# Shaping a nanobody against a Gilvimarinus antitoxin domain

A tyrosine flanked by two asparagines sits in a loop of our target, the antitoxin Xre/MbcA/ParS-like toxin-binding domain-containing protein from Gilvimarinus. The site around it mixes oily and polar side chains, and the binder is a 125-residue nanobody.

Target sequence: MNRAAENILTRWGISPSDQRLILGVPESENAYEEKGEYIIAIDDALKRLFENPKNIDQFMTMKNYNPPFCGLRPIDLLLSGDIRDFKKAWLAINAVARGHL

Starting nanobody: QVQLQESGGGLVQAGGSLRLSCAASGGTISNYNIGWFRQAPGKEREFVAASRGSGGSTYYADSVRGRFTISRDNAKNTVYLEMNSLKPEDTAVYYCAATYNNSIPVFDDDWYDFWGQGTQVTVSS

Structure prediction before any mutation:
């Protein structure tokens, strides 16, 4: 069970209903586990990107004007439930956290 | 992690000009919000100016609008604060601050992650 990812989404302030849209259901789905791994990786990148707890916890739910978010909240990209959007969000955040952007 | 270093402060007579620099290392700041704040002795730190990244808008406190200009040199990974028509009331330690979160209220110093050590600006009458 990907309990760590659900705990992260809760800390970001994501409702249980939106968590289900993001992760899907936990019943033996490879997609559920893979999405959870992206959530964990994104949170790790946020902790490298920010020192301020407000930014770590709220970045995903605040509008972001940089690509690929283009004025949406980063979490809005994940609401599609499409693993390609998870990867897109992670790549963008991780690149900045590593000092590339 | 991003590290910031201010420079360019000093003593200047009223009506004079200074340009402050905020040089960044440990990460590229072209897409970061950069804010300038200042703190005079015995006063709370106050907002001066901010620049959102990625071709974003600039913002100024009313007390400096028309006199101060914030700008960026992305090739040097540096943000500037050009201060003209300086007044004794501008005397303060000036700090630059940064965050990648570009939707913050730019005037609220509680949202910034990384801070420089500050540079003293003294405006004599």
């Amino acid at each position: 069970m990907n309990r760590a990812a659900e705990n992260i989404l809760t800390r970001w302030g994501i409702s249980p209903s939106d968590q289900r849209l993001i992760l899907g259901v936990p019943e033996s789905e490879n997609a559920y586990e893979e999405k959870g791994e992206y959530i964990i990786a994104i949170d790790d990148a946020l902790k490298r990107l920010f020192e301020n707890p407000k930014n770590i916890d709220q970045f995903m739910t605040m509008k972001n004007y940089n690509p690929p978010f283009c004025g949406l909240r980063p979490i809005d990209l994940l609401l599609s439930g499409d693993i390609r959007d998870f990867k897109k969000a992670w790549l963008a955040i991780n690149a900045v956290a590593r000092g590339h952007l | 992690q991003v590290q910031l270093q201010e420079s360019g402060g000093g003593l200047v007579q009223a009506g004079g000009s200074l340009r402050l620099s905020c040089a960044a290392s440990g990460g590229t700041i072209s897409n970061y919000n950069i804010g300038w704040f200042r703190q005079a002795p015995g006063k709370e730190r106050e907002f001066v100016a901010a620049s959102r990244g990625s071709g974003g808008s600039t913002y100024y406190a009313d007390s400096v609008r028309g006199r101060f200009t914030i700008s960026r040199d992305n090739a040097k990974n540096t943000v500037y604060l050009e201060m003209n028509s300086l007044k004794p009331e501008d005397t303060a330690v000036y700090y630059c601050a940064a965050t990648y979160n570009n939707s913050i209220p730019v005037f609220d110093d509680d949202w910034y992650d990384f801070w420089g050590q500050g540079t003293q600006v003294t405006v004599s009458s």

All structures and binding changes here are computed predictions, not measurements. Residues are numbered sequentially along each chain, without an antibody numbering scheme. Replacements are always in the binder, and each candidate is built on the current lead, initially the starting nanobody.

## Candidate 1

If Asn31Tyr, Ser103Arg and Trp111Ser were the only differences from the current lead, would predicted binding remain the same? No, it would fall sharply.

No reliable complex emerges. In the lead, Ser103 of CDR3 hydrogen-bonds to the backbone of target Lys63, while Trp111 covers target Lys54, Asn55, Gln58 and Met62. Crowding the first spot and emptying the second could both hurt.

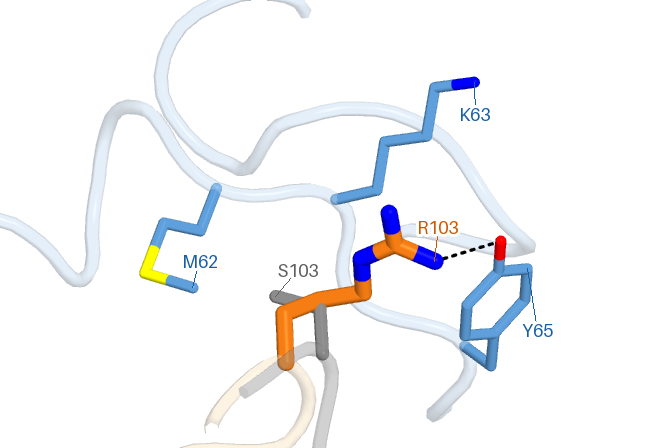
Ser103Arg near target Met62, Lys63 and Tyr65, with the old side chain gray, the new one orange and target residues blue. The close-ups each come from a single predicted structure, whose polar contacts are dashed; the text counts only contacts that most of the models share.

## Candidate 2

How do Asn31Tyr, Ile104Val and Asp113Glu look for binding? Promising: predicted binding improves greatly.

In CDR1, Tyr31 keeps contact with target Asn66, adds a backbone hydrogen bond to it and reaches target Leu101. In CDR3, Val104 settles against target Met62, which isoleucine only grazed, and Glu113 preserves aspartate's contacts with target Phe50, Glu51, Asn52 and Asn55. Closer packing may explain the gain, and all three carry forward.

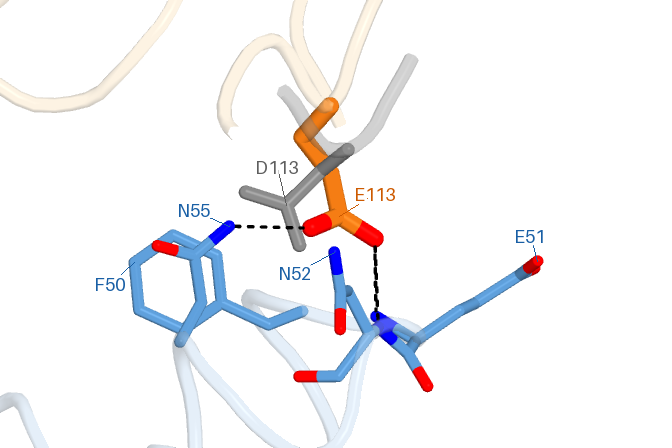
Asp113Glu with target Phe50, Glu51, Asn52 and Asn55.

## Candidate 3

What is the binding outcome of Ser54Met and Phe107Tyr? A predicted improvement.

Ser54 in CDR2 had no lasting contact, whereas the longer, flexible methionine lies against target Tyr65 and Asn66. Neither ring at binder position 107 engages the target steadily. Methionine is the likelier contributor, though it is not tested alone. Both join the lead.

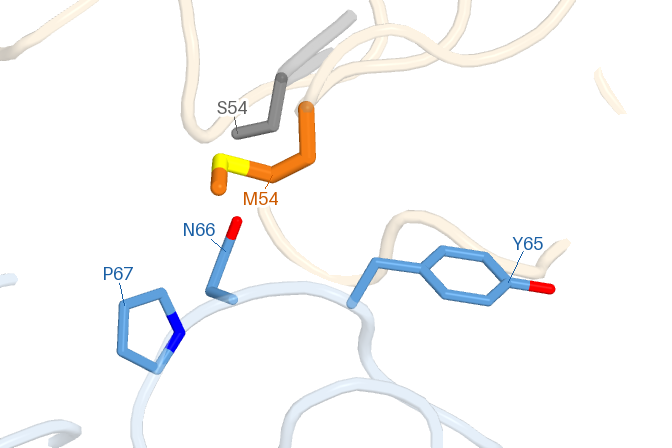
Ser54Met with target Tyr65, Asn66 and Pro67.

## Candidate 4

Would the variant with Ser103Leu and Trp111Tyr be preferred over the current lead? No, the lead is predicted to bind far better.

Leu103 still meets target Lys63 and Tyr65, but without a hydroxyl it can hydrogen-bond only through its backbone. Tyr111 gains a hydrogen bond to target Gln58 and gives up packing against target Asn55. Binder Glu113 also ends up near target Glu51, a potentially repulsive pairing.

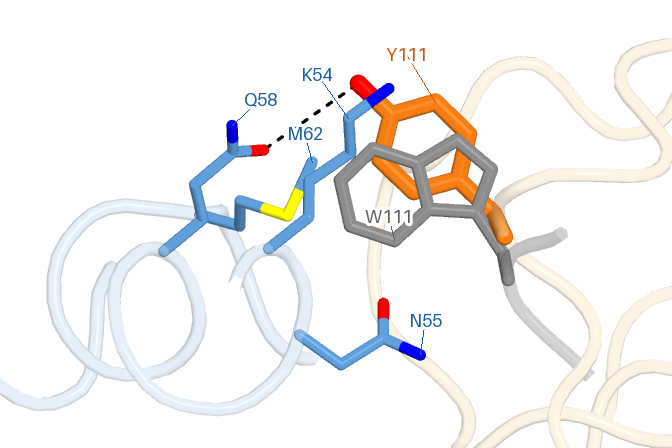
Trp111Tyr with target Lys54, Asn55, Gln58 and Met62.

## Candidate 5

Can a variant with Asn101Tyr, Ser103Ile and Asp110Leu out-bind the current lead? No, it is predicted to fall far short.

Its placement on the target is uncertain. The lead's Asn101 hydrogen-bonds to target Asn55 beside Phe59, and its Asp110 forms a salt bridge with target Lys54. With Ser103 also gone, three small polar CDR3 residues become bulkier and oilier, which probably suits these partners poorly.

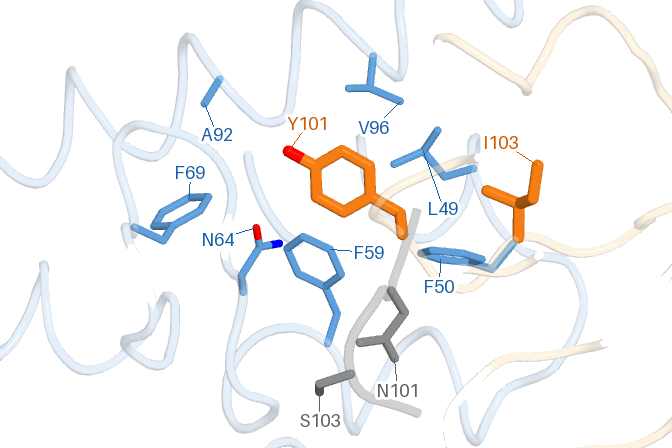
Asn101Tyr and Ser103Ile, with target residues including Phe50, Phe59 and Asn64.

## Candidate 6

In which direction do Ser103Leu, Val104Gly and Trp111Phe push predicted binding? Steeply downward.

The model cannot place this binder convincingly. Val104 and Trp111 both rest against target Met62 in the lead, so shrinking them may uncover that methionine. Glycine may also loosen CDR3 just where the serine hydroxyl is lost.

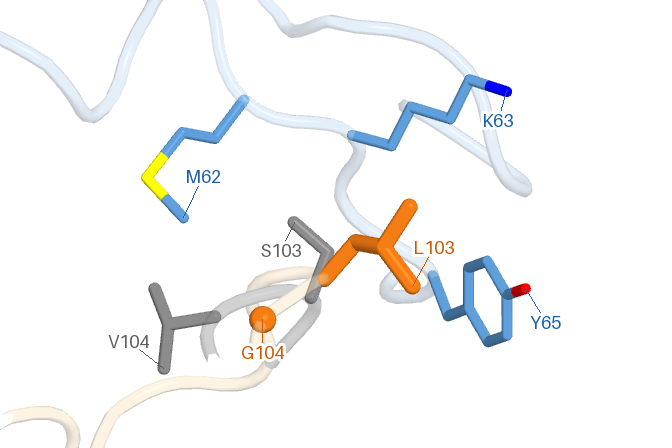
Ser103Leu and Val104Gly with target Met62, Lys63 and Tyr65.

## Candidate 7

With Tyr32Ser, Asp108Leu and Asp110Arg as the only differences, would predicted binding stay the same? No, it would drop heavily.

No trustworthy pose results. Tyr32 only brushed target Val96, but both CDR3 aspartates formed salt bridges with target Lys54. Removing both negative charges and putting a positive one near that lysine is a plausible cause.

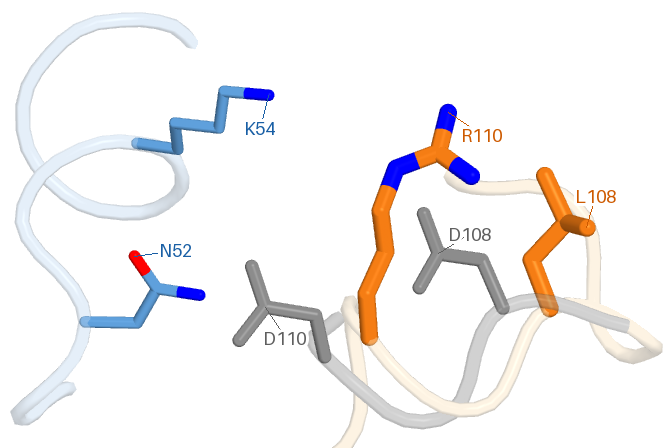
Asp110Arg and Asp108Leu with target Asn52 and Lys54.

## Candidate 8

How do the reversions Tyr31Asn, Met54Ser and Glu113Asp look? Poor; predicted binding deteriorates greatly.

Asn31 still engages target Asn66, but Ser54 gives up methionine's hold on target Tyr65 and Asn66. The shorter Asp113 misses the backbone of target Asn52, and binder Asn101 loses its hydrogen bond to target Asn55. The three earlier replacements appear to matter as a group.

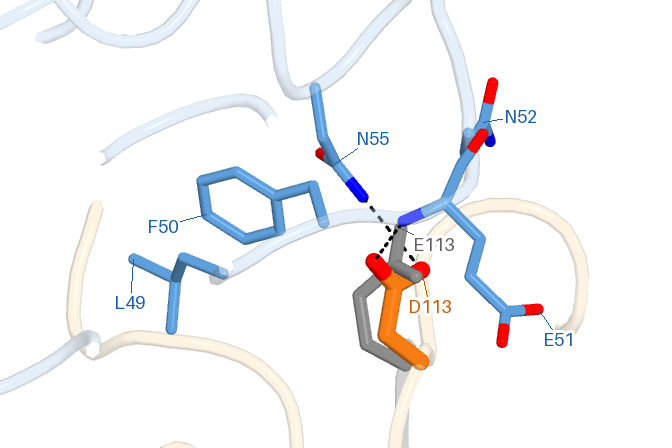
Glu113Asp with target Leu49, Phe50, Glu51, Asn52 and Asn55.

## Candidate 9

What is the binding outcome of Ser103Ala and Trp111Phe? A large predicted reduction.

Ala103 stays against target Lys63 and Tyr65 but lacks the hydroxyl. Phe111 still touches target Lys54, yet no longer covers target Asn55 or Met62, and binder Met54 loses its contacts. Even modest trimming seems costly here, though either replacement could be responsible.

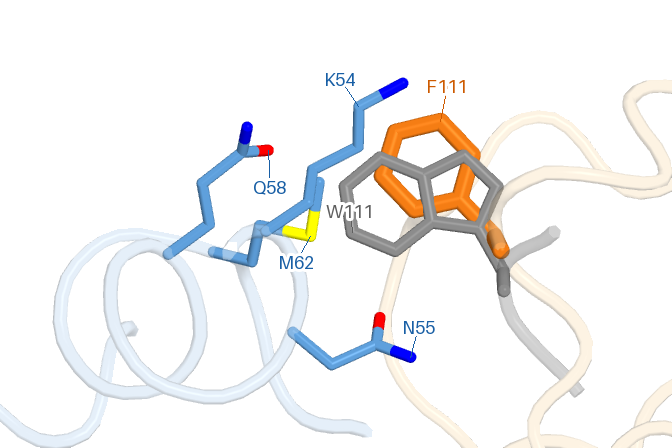
Trp111Phe with target Lys54, Asn55, Gln58 and Met62.

## Candidate 10

Would the variant with Met54Trp, Thr99Arg and Asn102Leu be preferred for engaging the target? No, the current lead has much stronger predicted binding.

Asn102 in CDR3 hydrogen-bonded to target Asn66 and the backbone of target Tyr65. Leucine cannot replace those bonds and instead meets target Phe59, Met62 and Asn64. Trp54 trades target Tyr65 and Asn66 for Pro67, while Arg99 finds no steady partner. A weakened grip on the tyrosine loop may be the cost.

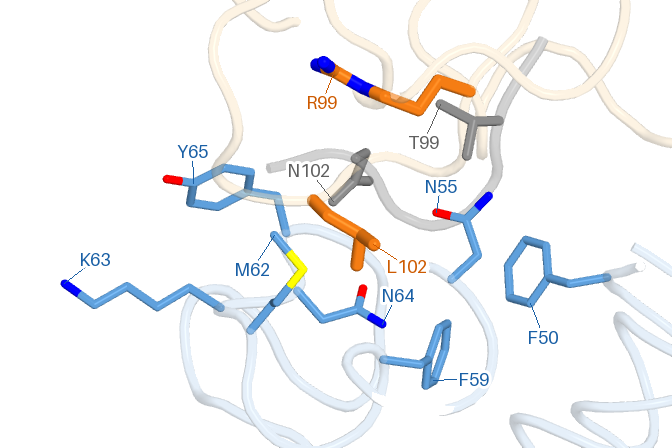
Asn102Leu and Thr99Arg, with target residues including Phe50, Phe59, Met62 and Tyr65.

## Candidate 11

Can a variant with Asn101Asp, Ser103Lys and Phe114Gly out-bind the current lead? No, its predicted binding falls far short.

The model settles on no dependable arrangement. Asp101 would put a charge where the neutral amide lay against target Phe59, and Lys103 would bring a positive charge near target Lys63. Gly114 also removes the ring that touched target Leu49.

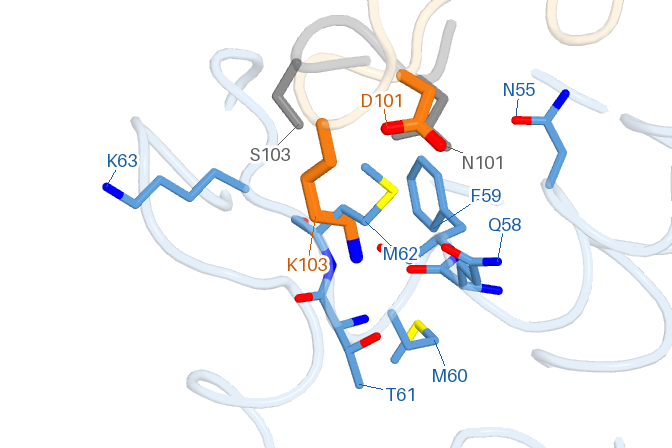
Asn101Asp and Ser103Lys laid onto the earlier design's pose, with target residues including Asn55, Phe59 and Lys63.

## Candidate 12

Which way do Tyr31Asn, Thr99Phe and Asn102Thr push predicted binding? Far downward.

Asn31 keeps its contacts with target Asn66, and Phe99 makes none that last. Thr102 touches target Met62 but loses asparagine's hydrogen bonds to target Tyr65 and Asn66. This echoes Candidate 10 and suggests that polarity alone cannot replace the amide, although both candidates also enlarge binder position 99.

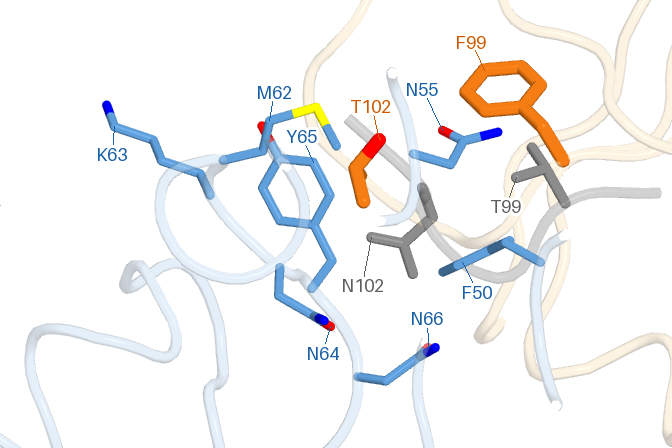
Asn102Thr and Thr99Phe, with target residues including Phe50, Met62, Tyr65 and Asn66.

## Candidate 13

If only Asn101Arg, Ser103Ala and Trp111Phe changed, would predicted binding hold steady? No, it would decrease greatly.

This is Candidate 9 plus Asn101Arg, and now even the pose becomes uncertain. Arginine may be too large and charged for the space beside target Asn55 and Phe59.

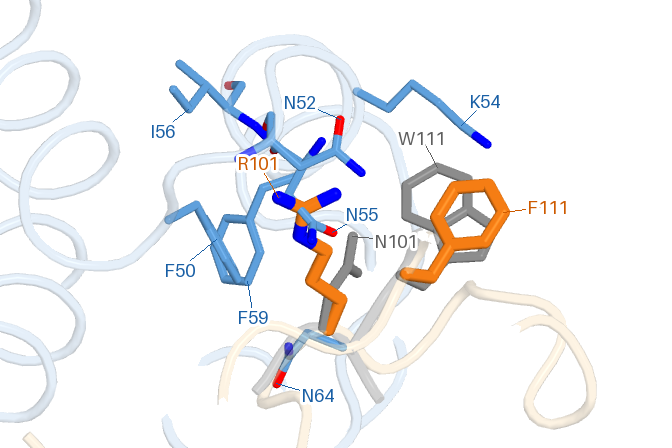
Asn101Arg and Trp111Phe laid onto the earlier design's pose, with target residues including Lys54, Asn55 and Phe59.

## Candidate 14

How do Gly26Ser, Thr99Ser and Phe114Lys look for binding? Promising: predicted binding improves.

Ser26 in CDR1 only skims target Gly99, while Ser99 and Lys114 in CDR3 make no steady contact. Binder Tyr31 gains target Pro67, but Asp110 loses its salt bridge with target Lys54, and Glu113 its bond to the target Glu51 backbone. The contacts do not explain the gain. All three replacements carry forward.

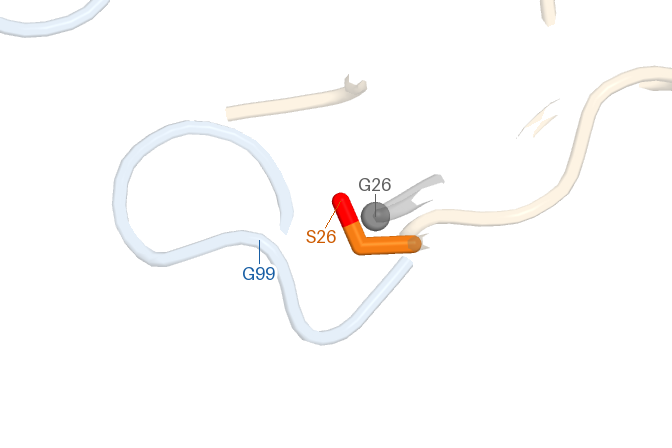
Gly26Ser with target Gly99.

## Candidate 15

What is the binding outcome of Gly27Met, Thr28Ile and Asp110Gln? No meaningful predicted shift.

In CDR1, Met27 only grazes target Leu101, while Ile28 gains packing and a backbone hydrogen bond there. Gln110 keeps its backbone bond to target Asn52, which needs no particular side chain. Binder Trp111 loses target Met62, so gains and losses may cancel. The lead is unchanged.

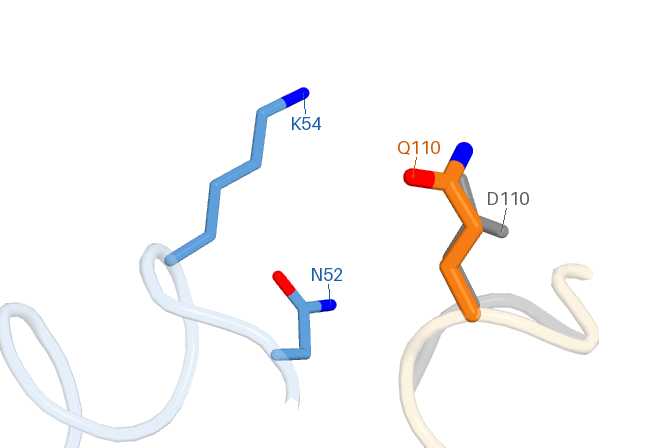
Asp110Gln with target Asn52 and Lys54.

## Candidate 16

Would the variant with Ser26Gly, Tyr31Asn and Val104Ala be preferred over the current lead? No; neither is predicted to bind better.

Gly26 stays at the fringe. Asn31 keeps target Asn66 but lets go of target Pro67 and Leu101. Ala104 hardly reaches target Met62, which binder Asn101 now contacts. Tyr31 and Val104 therefore seem dispensable in this combination, though the lead keeps them.

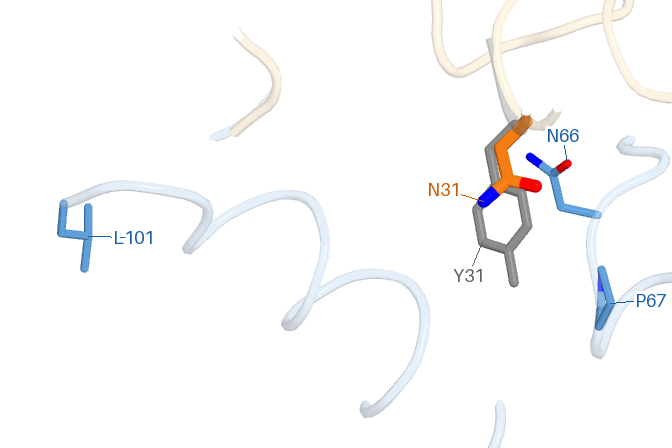
Tyr31Asn with target Asn66, Pro67 and Leu101.

## Candidate 17

Can a variant with Gly27Val, Tyr32Asn and Ser103Glu out-bind the current lead? No, it trails far behind in the prediction.

Val27 stays marginal, and Asn32 loses tyrosine's hydrogen bond to the backbone of target Leu101. Glu103 hydrogen-bonds to target Tyr65, but loses serine's bond to the target Lys63 backbone and forms no salt bridge with that lysine. An opposite charge seems a poor substitute for a well-placed hydroxyl.

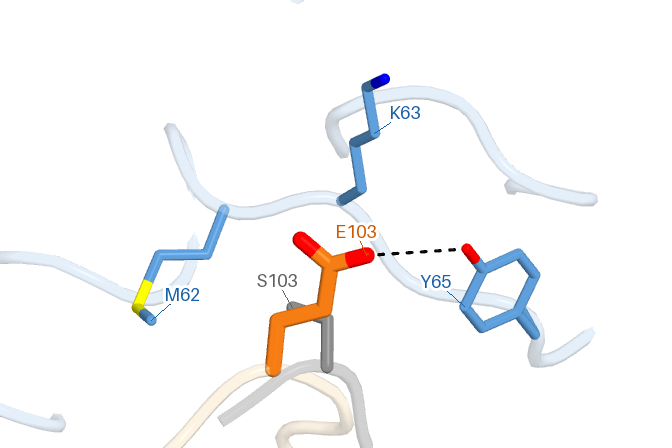
Ser103Glu with target Met62, Lys63 and Tyr65.

## Candidate 18

In which direction do Ser103Asp and Trp111Gln push predicted binding? Sharply downward.

Asp103 stays against target Lys63 and Tyr65, but hydrogen-bonds only through its backbone. Gln111 just brushes target Asn55, abandoning the surface that tryptophan covered across target Lys54, Asn55 and Met62. Both losses probably contribute.

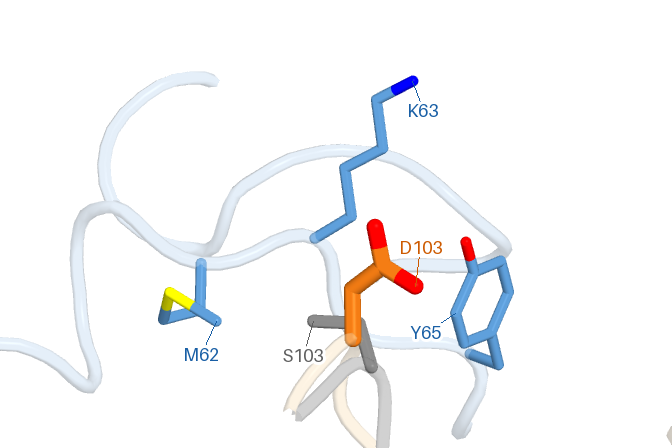
Ser103Asp with target Met62, Lys63 and Tyr65.

## The resulting design

Candidate 14 is the best overall, with a confidently modelled interface and far better predicted binding than the start. It carries Gly26Ser, Asn31Tyr, Ser54Met, Thr99Ser, Ile104Val, Phe107Tyr, Asp113Glu and Phe114Lys.

Final nanobody: QVQLQESGGGLVQAGGSLRLSCAASSGTISYYNIGWFRQAPGKEREFVAASRGMGGSTYYADSVRGRFTISRDNAKNTVYLEMNSLKPEDTAVYYCAASYNNSVPVYDDDWYEKWGQGTQVTVSS

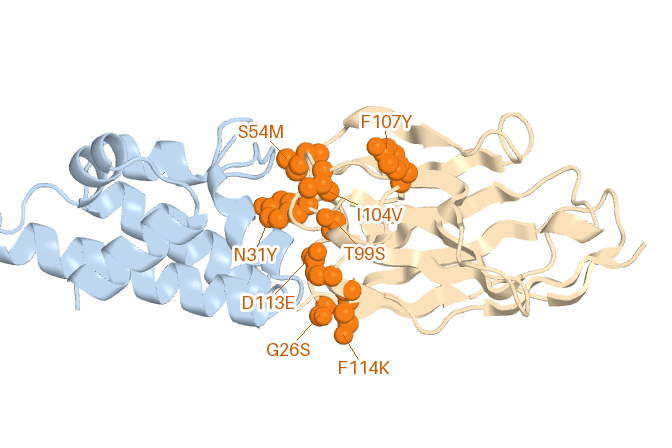
The whole final complex, with the target pale blue, the binder pale orange and side chains that differ from the start as orange spheres.

## What this target wants from a binder

The predictions favor an interface carried by CDR3. Tyr100, never replaced here, sets an aromatic ring against target Leu49, Phe59 and Val96. Small, neutral hydrogen-bonding residues follow: Asn101 for target Asn55, Asn102 for target Tyr65 and Asn66, and Ser103 for the target Lys63 backbone. Trp111 spreads a broad ring over target Lys54, Asn55 and Met62.

Around this core, the favored designs have a flexible, oily Met54 against target Tyr65 and Asn66, and Glu113 beside target Phe50. Tyr31 and Val104 add packing, but binder positions 31 and 104 accept smaller residues in at least one combination, and position 110 tolerates neutral glutamine.

The predictions argue against bulk or charge at binder positions 101 and 103, losing the Asn102 amide or Ser103 hydroxyl, shrinking Trp111, and swapping the acids near target Lys54 for oily and positive residues. These warnings all come from combined replacements. In particular, Asn101 and Trp111 change only alongside Ser103, so the evidence is strongest for keeping this CDR3 group intact.